# A Nanobody Interface on a DUF2442 Domain

A loop tryptophan, with a second just two positions away, stood out at the chosen site on the target, a DUF2442 domain-containing protein from Rhodospirillales. The site also held several acidic residues and a hydrophobic cluster of phenylalanine, methionine and leucine.

Target sequence: MDQPRVAAVEALSDTLSVAVTWIDGTREVVDLSEPIRRFTMLRPLADPTLFAQVKVVAWGWAIGWGDAEDPDIDYPADRLWQRAQDQRRAAA

Starting nanobody sequence: QLQLVESGGGLVQAGGSLRLSCTASGFNQAAGWFRQGPGKEREFVASIGWSGDYTNYADSVKGRFTISRDNAKNTLYLQMNSLKSEDTAVYYCAAARKRFNFPSSSEGFYAYWGKGTRVTVSS

The two are predicted to dock like this:
Amino acid sequence: MDQPRVAAVEALSDTLSVAVTWIDGTREVVDLSEPIRRFTMLRPLADPTLFAQVKVVAWGWAIGWGDAEDPDIDYPADRLWQRAQDQRRAAA
Amino acid sequence: QLQLVESGGGLVQAGGSLRLSCTASGFNQAAGWFRQGPGKEREFVASIGWSGDYTNYADSVKGRFTISRDNAKNTLYLQMNSLKSEDTAVYYCAAARKRFNFPSSSEGFYAYWGKGTRVTVSS
């Protein structure tokens, strides 16, 4: 079953957002400021120095912060995808 | 090598309840349940992060099924209430490679799979 998978990720630390390139080549910006405020385990990401360290982990099934092989903080690709879809709906 | 063993499947009448268990030695990874009904592709049911704090559910089971875990017992659970005939399937336990906090509904996230336990819901 096809599921969203990340090919590349870049931090946009000033807005706590990530520029996500999906495995199909499409690219979009996903705002993570709300989940960072909402979830205790994500709150350290409000520090832009830490946020900037985002990288693809789990062979594209997640993004993470910290060690690429064992990230301290993670966020799965399907949650990123759902946020991107929700952002599109809100902007329409 | 993580070896996942499901149990608790069986025959149950519609409206009934059943609890599935899944055990493995050293089971501390993010985990989930998937199912495959007759003539259907395998589909996501529920998932849980390694700490137990974050869960995700397929829309078809929200409010009826509860995923939980007991890390001291290396056990993952699926409590299934208000069962429907549509819930008839082989249920598979799955685990990620790592201790992720936010679980995923994507099959590719999970590296280890049990052999499954059969649930049959009769009318």
């Amino acid at each position: 079953m096809d599921q969203p998978r990340v090919a590349a990720v870049e931090a946009l630390s000033d807005t706590l957002s990530v520029a996500v390139t999906w495995i199909d080549g499409t690219r979009e910006v996903v705002d993570l400021s709300e989940p960072i405020r909402r979830f205790t385990m994500l709150r350290p990401l409000a520090d832009p120095t830490l946020f900037a360290q985002v990288k693809v982990v789990a062979w594209g099934w997640a993004i993470g912060w910290g060690d690429a092989e064992d990230p301290d903080i993670d966020y799965p690709a399907d949650r990123l995808w759902q946020r991107a879809q929700d952002q599109r709906r809100a902007a329409a | 090598q993580l070896q996942l063993v499901e149990s608790g499947g069986g025959l149950v009448q519609a409206g009934g309840s059943l609890r599935l268990s899944c055990t493995a030695s050293g089971f501390n990874q993010a985990a989930g349940w998937f199912r495959q009904g007759p003539g259907k592709e395998r589909e996501f049911v529920a998932s849980i992060g390694w700490s137990g704090d974050y869960t995700n559910y397929a829309d078809s089971v929200k409010g009826r099924f509860t995923i939980s875990r007991d890390n001291a017992k290396n056990t993952l659970y699926l409590q299934m209430n208000s069962l429907k005939s549509e819930d008839t399937a082989v249920y598979y336990c799955a685990a990620a490679r790592k201790r992720f906090n936010f679980p995923s509904s994507s099959e590719g996230f999970y590296a280890y799979w049990g052999k499954g336990t059969r649930v049959t819901v009769s009318s």

All structures and binding outcomes described here were predicted by computation, and none came from an assay. Residues were numbered sequentially along each chain, without an antibody scheme. Each mutant was built from and compared with the baseline, the best design at that point.

## The binder loop along target Met41 and Asp74

With N101W, predicted binding improved relative to the starting design. The binder's Asn101 had rested against target Met41 and hydrogen-bonded through its backbone to target Asp74. Tryptophan kept only the Met41 contact. Binder Lys98 gained contact with target Pro71, while binder Phe100 left target Ala58 and binder Phe102 lost its backbone bond to Asp74. These shifts did not readily explain the gain, but the mutant became the baseline.

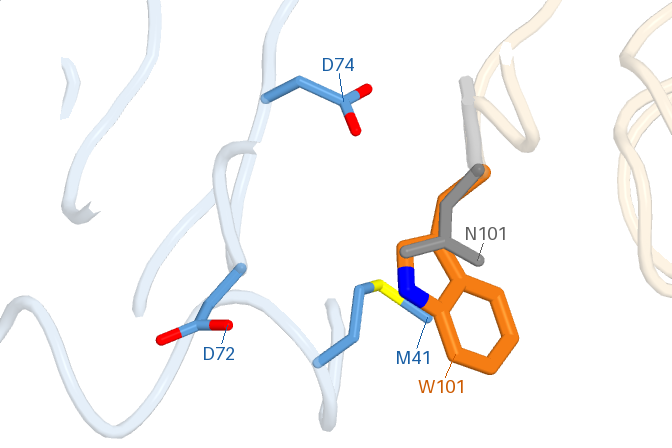
N101W is shown with the old side chain in gray, the new in orange, and target Met41, Asp72 and Asp74 in blue. Here and below, any dashes link polar atoms that lie close in one sampled model; the text counts only contacts that most of the models share.

Following Y54I+F100K+P103I+S105Y, the nanobody was predicted to bind far more weakly. In the baseline, its Tyr54 lay against target Phe39 and Met41, its Phe100 met Asp74, its Pro103 grazed Pro76, and its Ser105 hydrogen-bonded to Asp78. The mutant could not be placed reliably on the target, and no single edit could be blamed.

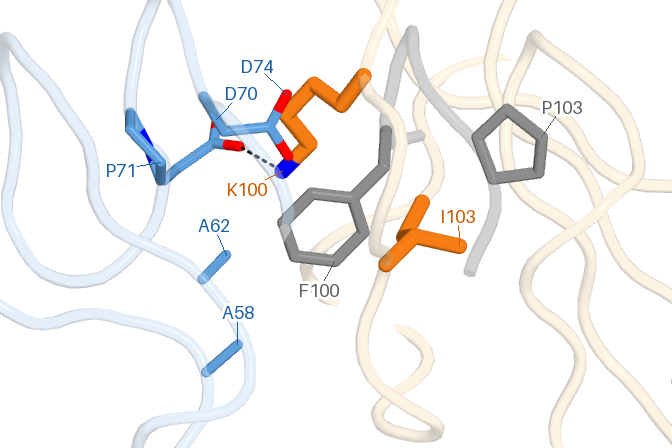
F100K and P103I are shown with target Ala58, Ala62, Asp70, Pro71 and Asp74.

## The target's hydrophobic cluster and tryptophan loop

The F100L+F102N mutant's modelled engagement with the target faded sharply, leaving no dependable pose. Binder Phe100 had touched target Asp74, while binder Phe102 had nestled among target Phe39, Met41, Leu42, Pro76 and Arg79. Losing the more enclosed ring seemed the likelier cause, although this pair did not separate the effects.

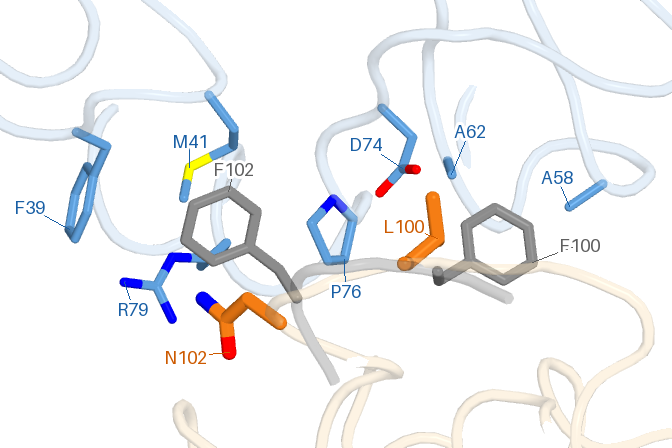
F100L+F102N is overlaid on the earlier design's pose, with target Phe39, Met41, Asp74, Pro76 and Arg79.

With R97K+F109V, predicted binding weakened greatly relative to the baseline. Binder Arg97 had only brushed target Trp59, whereas binder Phe109 had leaned on target Trp61. Lysine conserved the charge and valine gave up an aromatic face, but without a credible complex their roles remained unresolved.

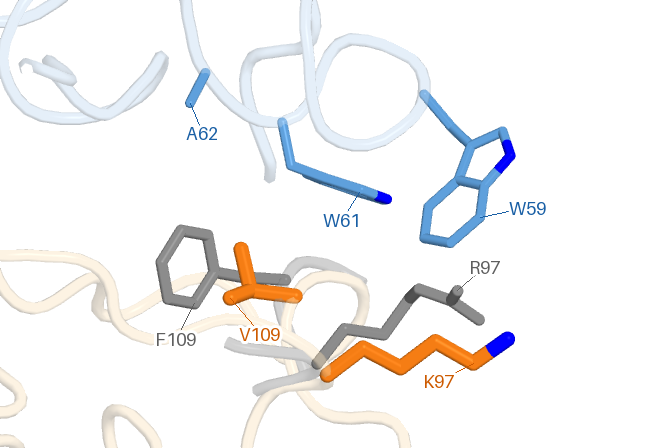
R97K+F109V is shown with target Trp59, Trp61 and Ala62.

Following R97N+F102L+S104R+S105H, the binder was expected to bind much more weakly, and its position became uncertain. Besides the arginine near target Trp59, the edits removed the ring from the hydrophobic cluster and replaced both serines that had hydrogen-bonded to target Asp78. Any of these changes could have contributed.

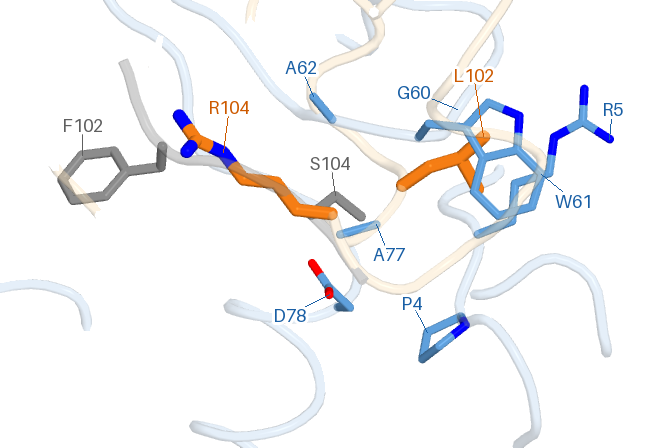
F102L and S104R are overlaid on the earlier design's pose, with target Pro4, Arg5, Trp61 and Asp78.

The F102N mutant's computed engagement also fell steeply, with no reliable placement. This edit alone was therefore enough to disrupt the modelled interface. A small polar amide presumably could not replace a phenyl ring against the nonpolar side chains of target Phe39, Met41, Leu42 and Pro76.

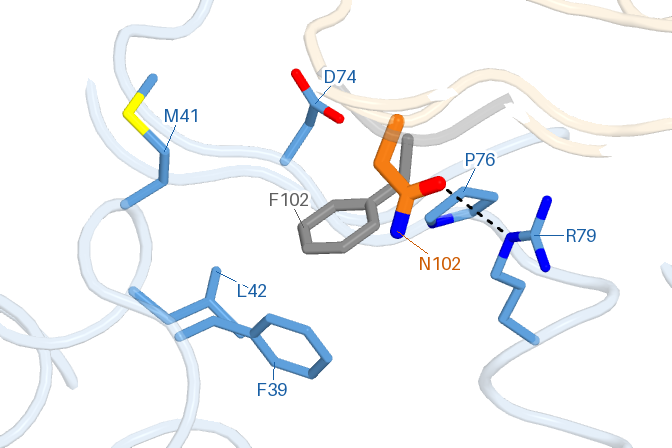
F102N is shown with target Phe39, Met41, Leu42, Pro76 and Arg79.

With F109I, predicted binding weakened relative to the baseline. Isoleucine still reached target Trp61, while binder Phe100 gained target Ala62 and binder Ser106 lost target Gln3. A branched aliphatic group probably matched the flat indole less well than phenylalanine had.

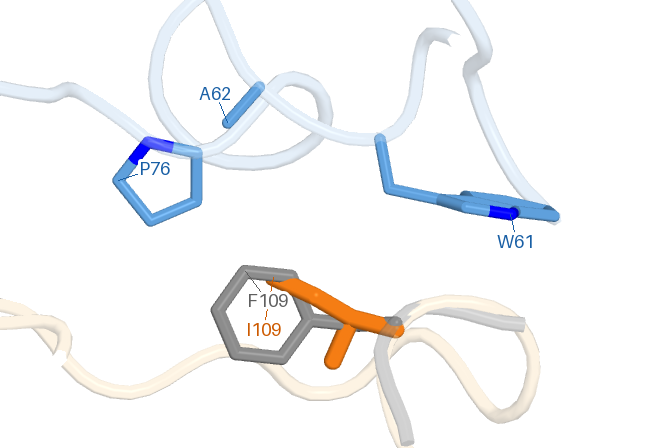
F109I is shown with target Trp61, Ala62 and Pro76.

Following K98N+F102S+S105D+G108F, the nanobody was predicted to bind far more weakly and found no convincing pose. Its Lys98 had lain along target Asp70 and Pro71, and its Gly108 backbone had bonded to target Trp61. The edits also removed the binder's Phe102 ring and introduced a carboxylate beside target Asp78, so lost packing, repulsion and crowding were all plausible.

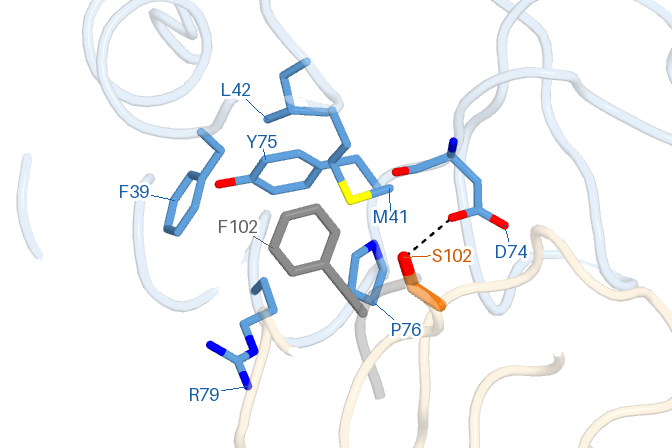
F102S is shown with target Phe39, Met41, Leu42, Tyr75 and Pro76.

The F102H+F109L mutant's modelled engagement dropped heavily, and its contacts could not be assigned. Histidine offered the target's hydrophobic cluster a more polar ring, and leucine offered target Trp61 no ring at all. Either might have been costly. The baseline still carried only N101W.

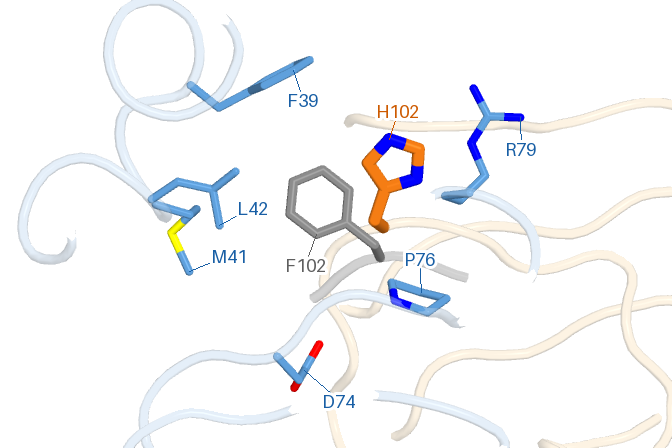
F102H is shown with target Phe39, Met41, Leu42, Pro76 and Arg79.

## The target's acidic loop and the surface near its amino terminus

With K98F+F100N, predicted binding improved over the baseline. Binder Phe98 kept lysine's contacts with target Asp70 and Pro71 and extended to Val57 and Glu69. Binder Asn100 hydrogen-bonded to target Asp74, which phenylalanine had merely touched. Elsewhere, binder Phe109 reached target Pro76, while binder Ser106 and Glu107 lost their hold on target Gln3. Broader packing, a polar partner for the carboxylate, or both may have helped. Both edits were carried forward.

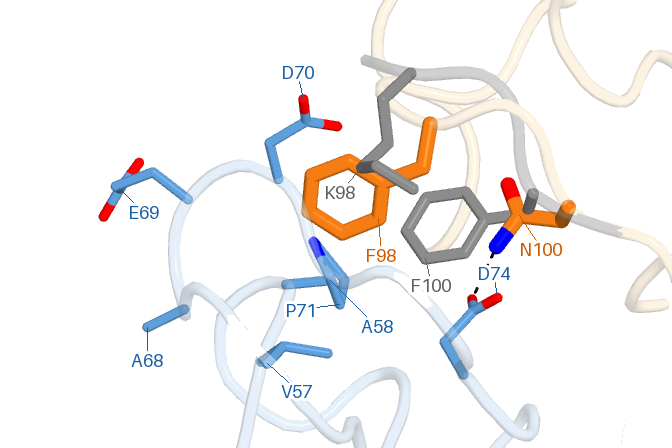
K98F+F100N is shown with target Val57, Glu69, Asp70, Pro71 and Asp74.

Following G108R, the binder was expected to bind much more weakly, and no trustworthy complex emerged. Its Gly108 had made a backbone hydrogen bond to target Trp61. Glycine takes little room and permits unusual backbone angles, so arginine may have crowded the site or distorted the loop.

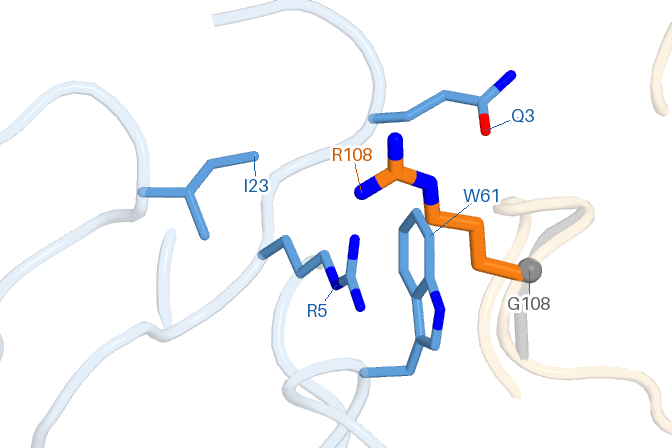
G108R is overlaid on the earlier design's pose, with target Gln3, Arg5, Ile23 and Trp61.

The S105Y mutant's engagement was predicted to intensify. Tyrosine gave up serine's side-chain hydrogen bond to target Asp78 but kept the backbone bond, and it settled against target Gln3, Pro4 and Asp78. Binder Ser106 also regained Gln3. The added surface apparently outweighed the lost bond, and the edit joined the baseline. Its earlier appearance in a much poorer combination showed how companion edits can conceal a useful one.

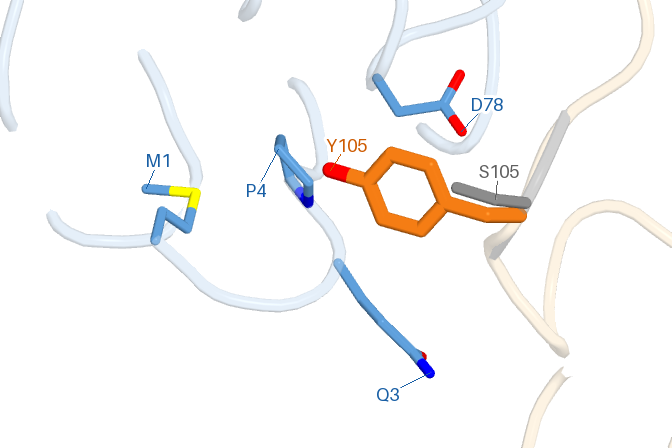
S105Y is shown with target Met1, Gln3, Pro4 and Asp78.

## The target's central strand and its aromatic neighbours

With W50S+W101S+P103G+S104A, computed binding improved relative to the baseline. Binder Ser101 traded tryptophan's contact with target Met41 for hydrogen bonds to the backbone and side chain of target Asp74. Binder Gly103 bonded through its backbone to target Arg79, where proline had only skimmed Pro76 and Asp78. Binder Ala104 met target Pro76 in place of serine's bond to Asp78. Binder Ser50 lightly touched Met41, whereas Trp50 had made no lasting contact.

Nearby, the binder's Arg99 gained a salt bridge to target Asp70, its Phe98 reached Asp74, and its Asn100 exchanged a hydrogen bond to Asp74 for contact with Met41. Smaller residues may have let the loop fit the strand more closely, although none could be credited individually. All four edits were retained.

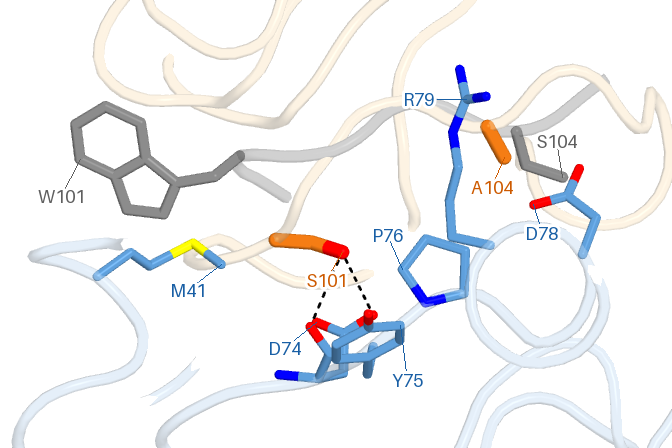
W101S and S104A are shown with target Met41, Asp74, Pro76, Asp78 and Arg79.

Following F102V+G103Q+G108I+F109V, the nanobody was predicted to bind far more weakly and could not be positioned with confidence. Valines replaced the rings facing the target's hydrophobic cluster and Trp61, while larger residues replaced the glycines bonded to target Arg79 and Trp61. Both packing and loop shape probably suffered.

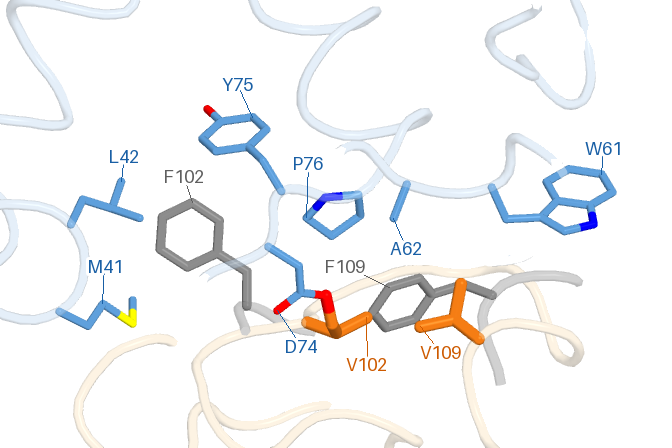
F102V and F109V are shown with target Met41, Leu42, Trp61, Tyr75 and Pro76.

The R97M mutant's modelled engagement remained about steady. Binder Arg97 had rested on target Trp59, and methionine found no consistent partner, which suggested that this contact contributed little. The baseline kept arginine.

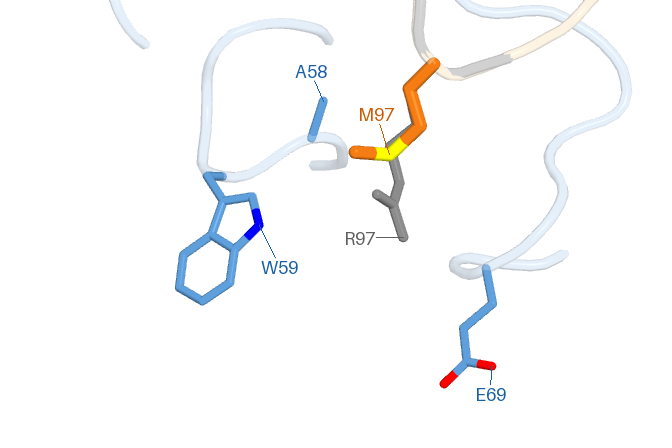
R97M is shown with target Ala58, Trp59 and Glu69.

With F109V, predicted binding weakened greatly relative to the baseline. Valine still touched target Trp61 and Pro76 but no longer reached Ala62. Binder Gly108 lost its backbone bond to Trp61, and binder Ser101 lost its packing against target Asp74. As with isoleucine, hydrophobic contact alone seemed a poor substitute for the ring, which may also have steadied the adjoining loop.

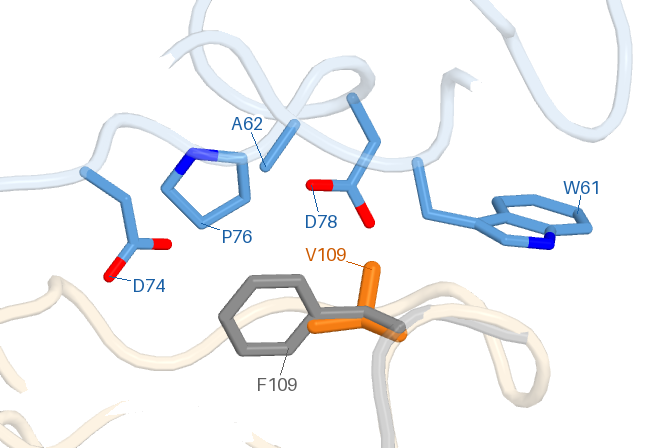
F109V is shown with target Trp61, Ala62, Asp74 and Pro76.

## The interface as a whole

The best design carried W50S+K98F+F100N+N101S+P103G+S104A+S105Y. It was predicted to bind far better than the starting nanobody, and its interface was modelled with confidence.

Final nanobody sequence: QLQLVESGGGLVQAGGSLRLSCTASGFNQAAGWFRQGPGKEREFVASIGSSGDYTNYADSVKGRFTISRDNAKNTLYLQMNSLKSEDTAVYYCAAARFRNSFGAYSEGFYAYWGKGTRVTVSS

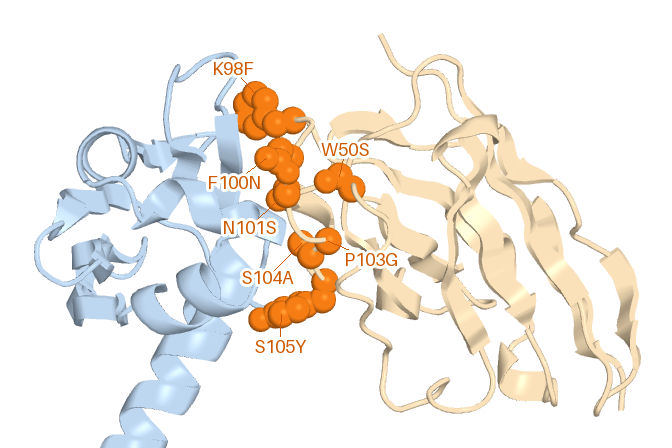
The final complex is shown with the target in pale blue, the binder in pale orange, and side chains that differ from the start as orange spheres.

The predictions favored a binder anchored by two phenylalanines: Phe102 among target Phe39, Met41, Leu42, Tyr75 and Pro76, and Phe109 against target Trp61, Ala62 and Pro76. They also favored glycine at binder position 108, with its backbone bonded to Trp61, and tyrosine at 105 beside target Asp78. On the evidence of combined edits only, they preferred an aromatic residue at binder position 98 over target Val57 and Pro71, small polar residues at 100 and 101 along target Asp74, and compact residues at 50, 103 and 104.

Binder position 97 tolerated methionine. The changes to avoid were a small or polar replacement at 102, a branched aliphatic residue at 109, and a bulky side chain at 108.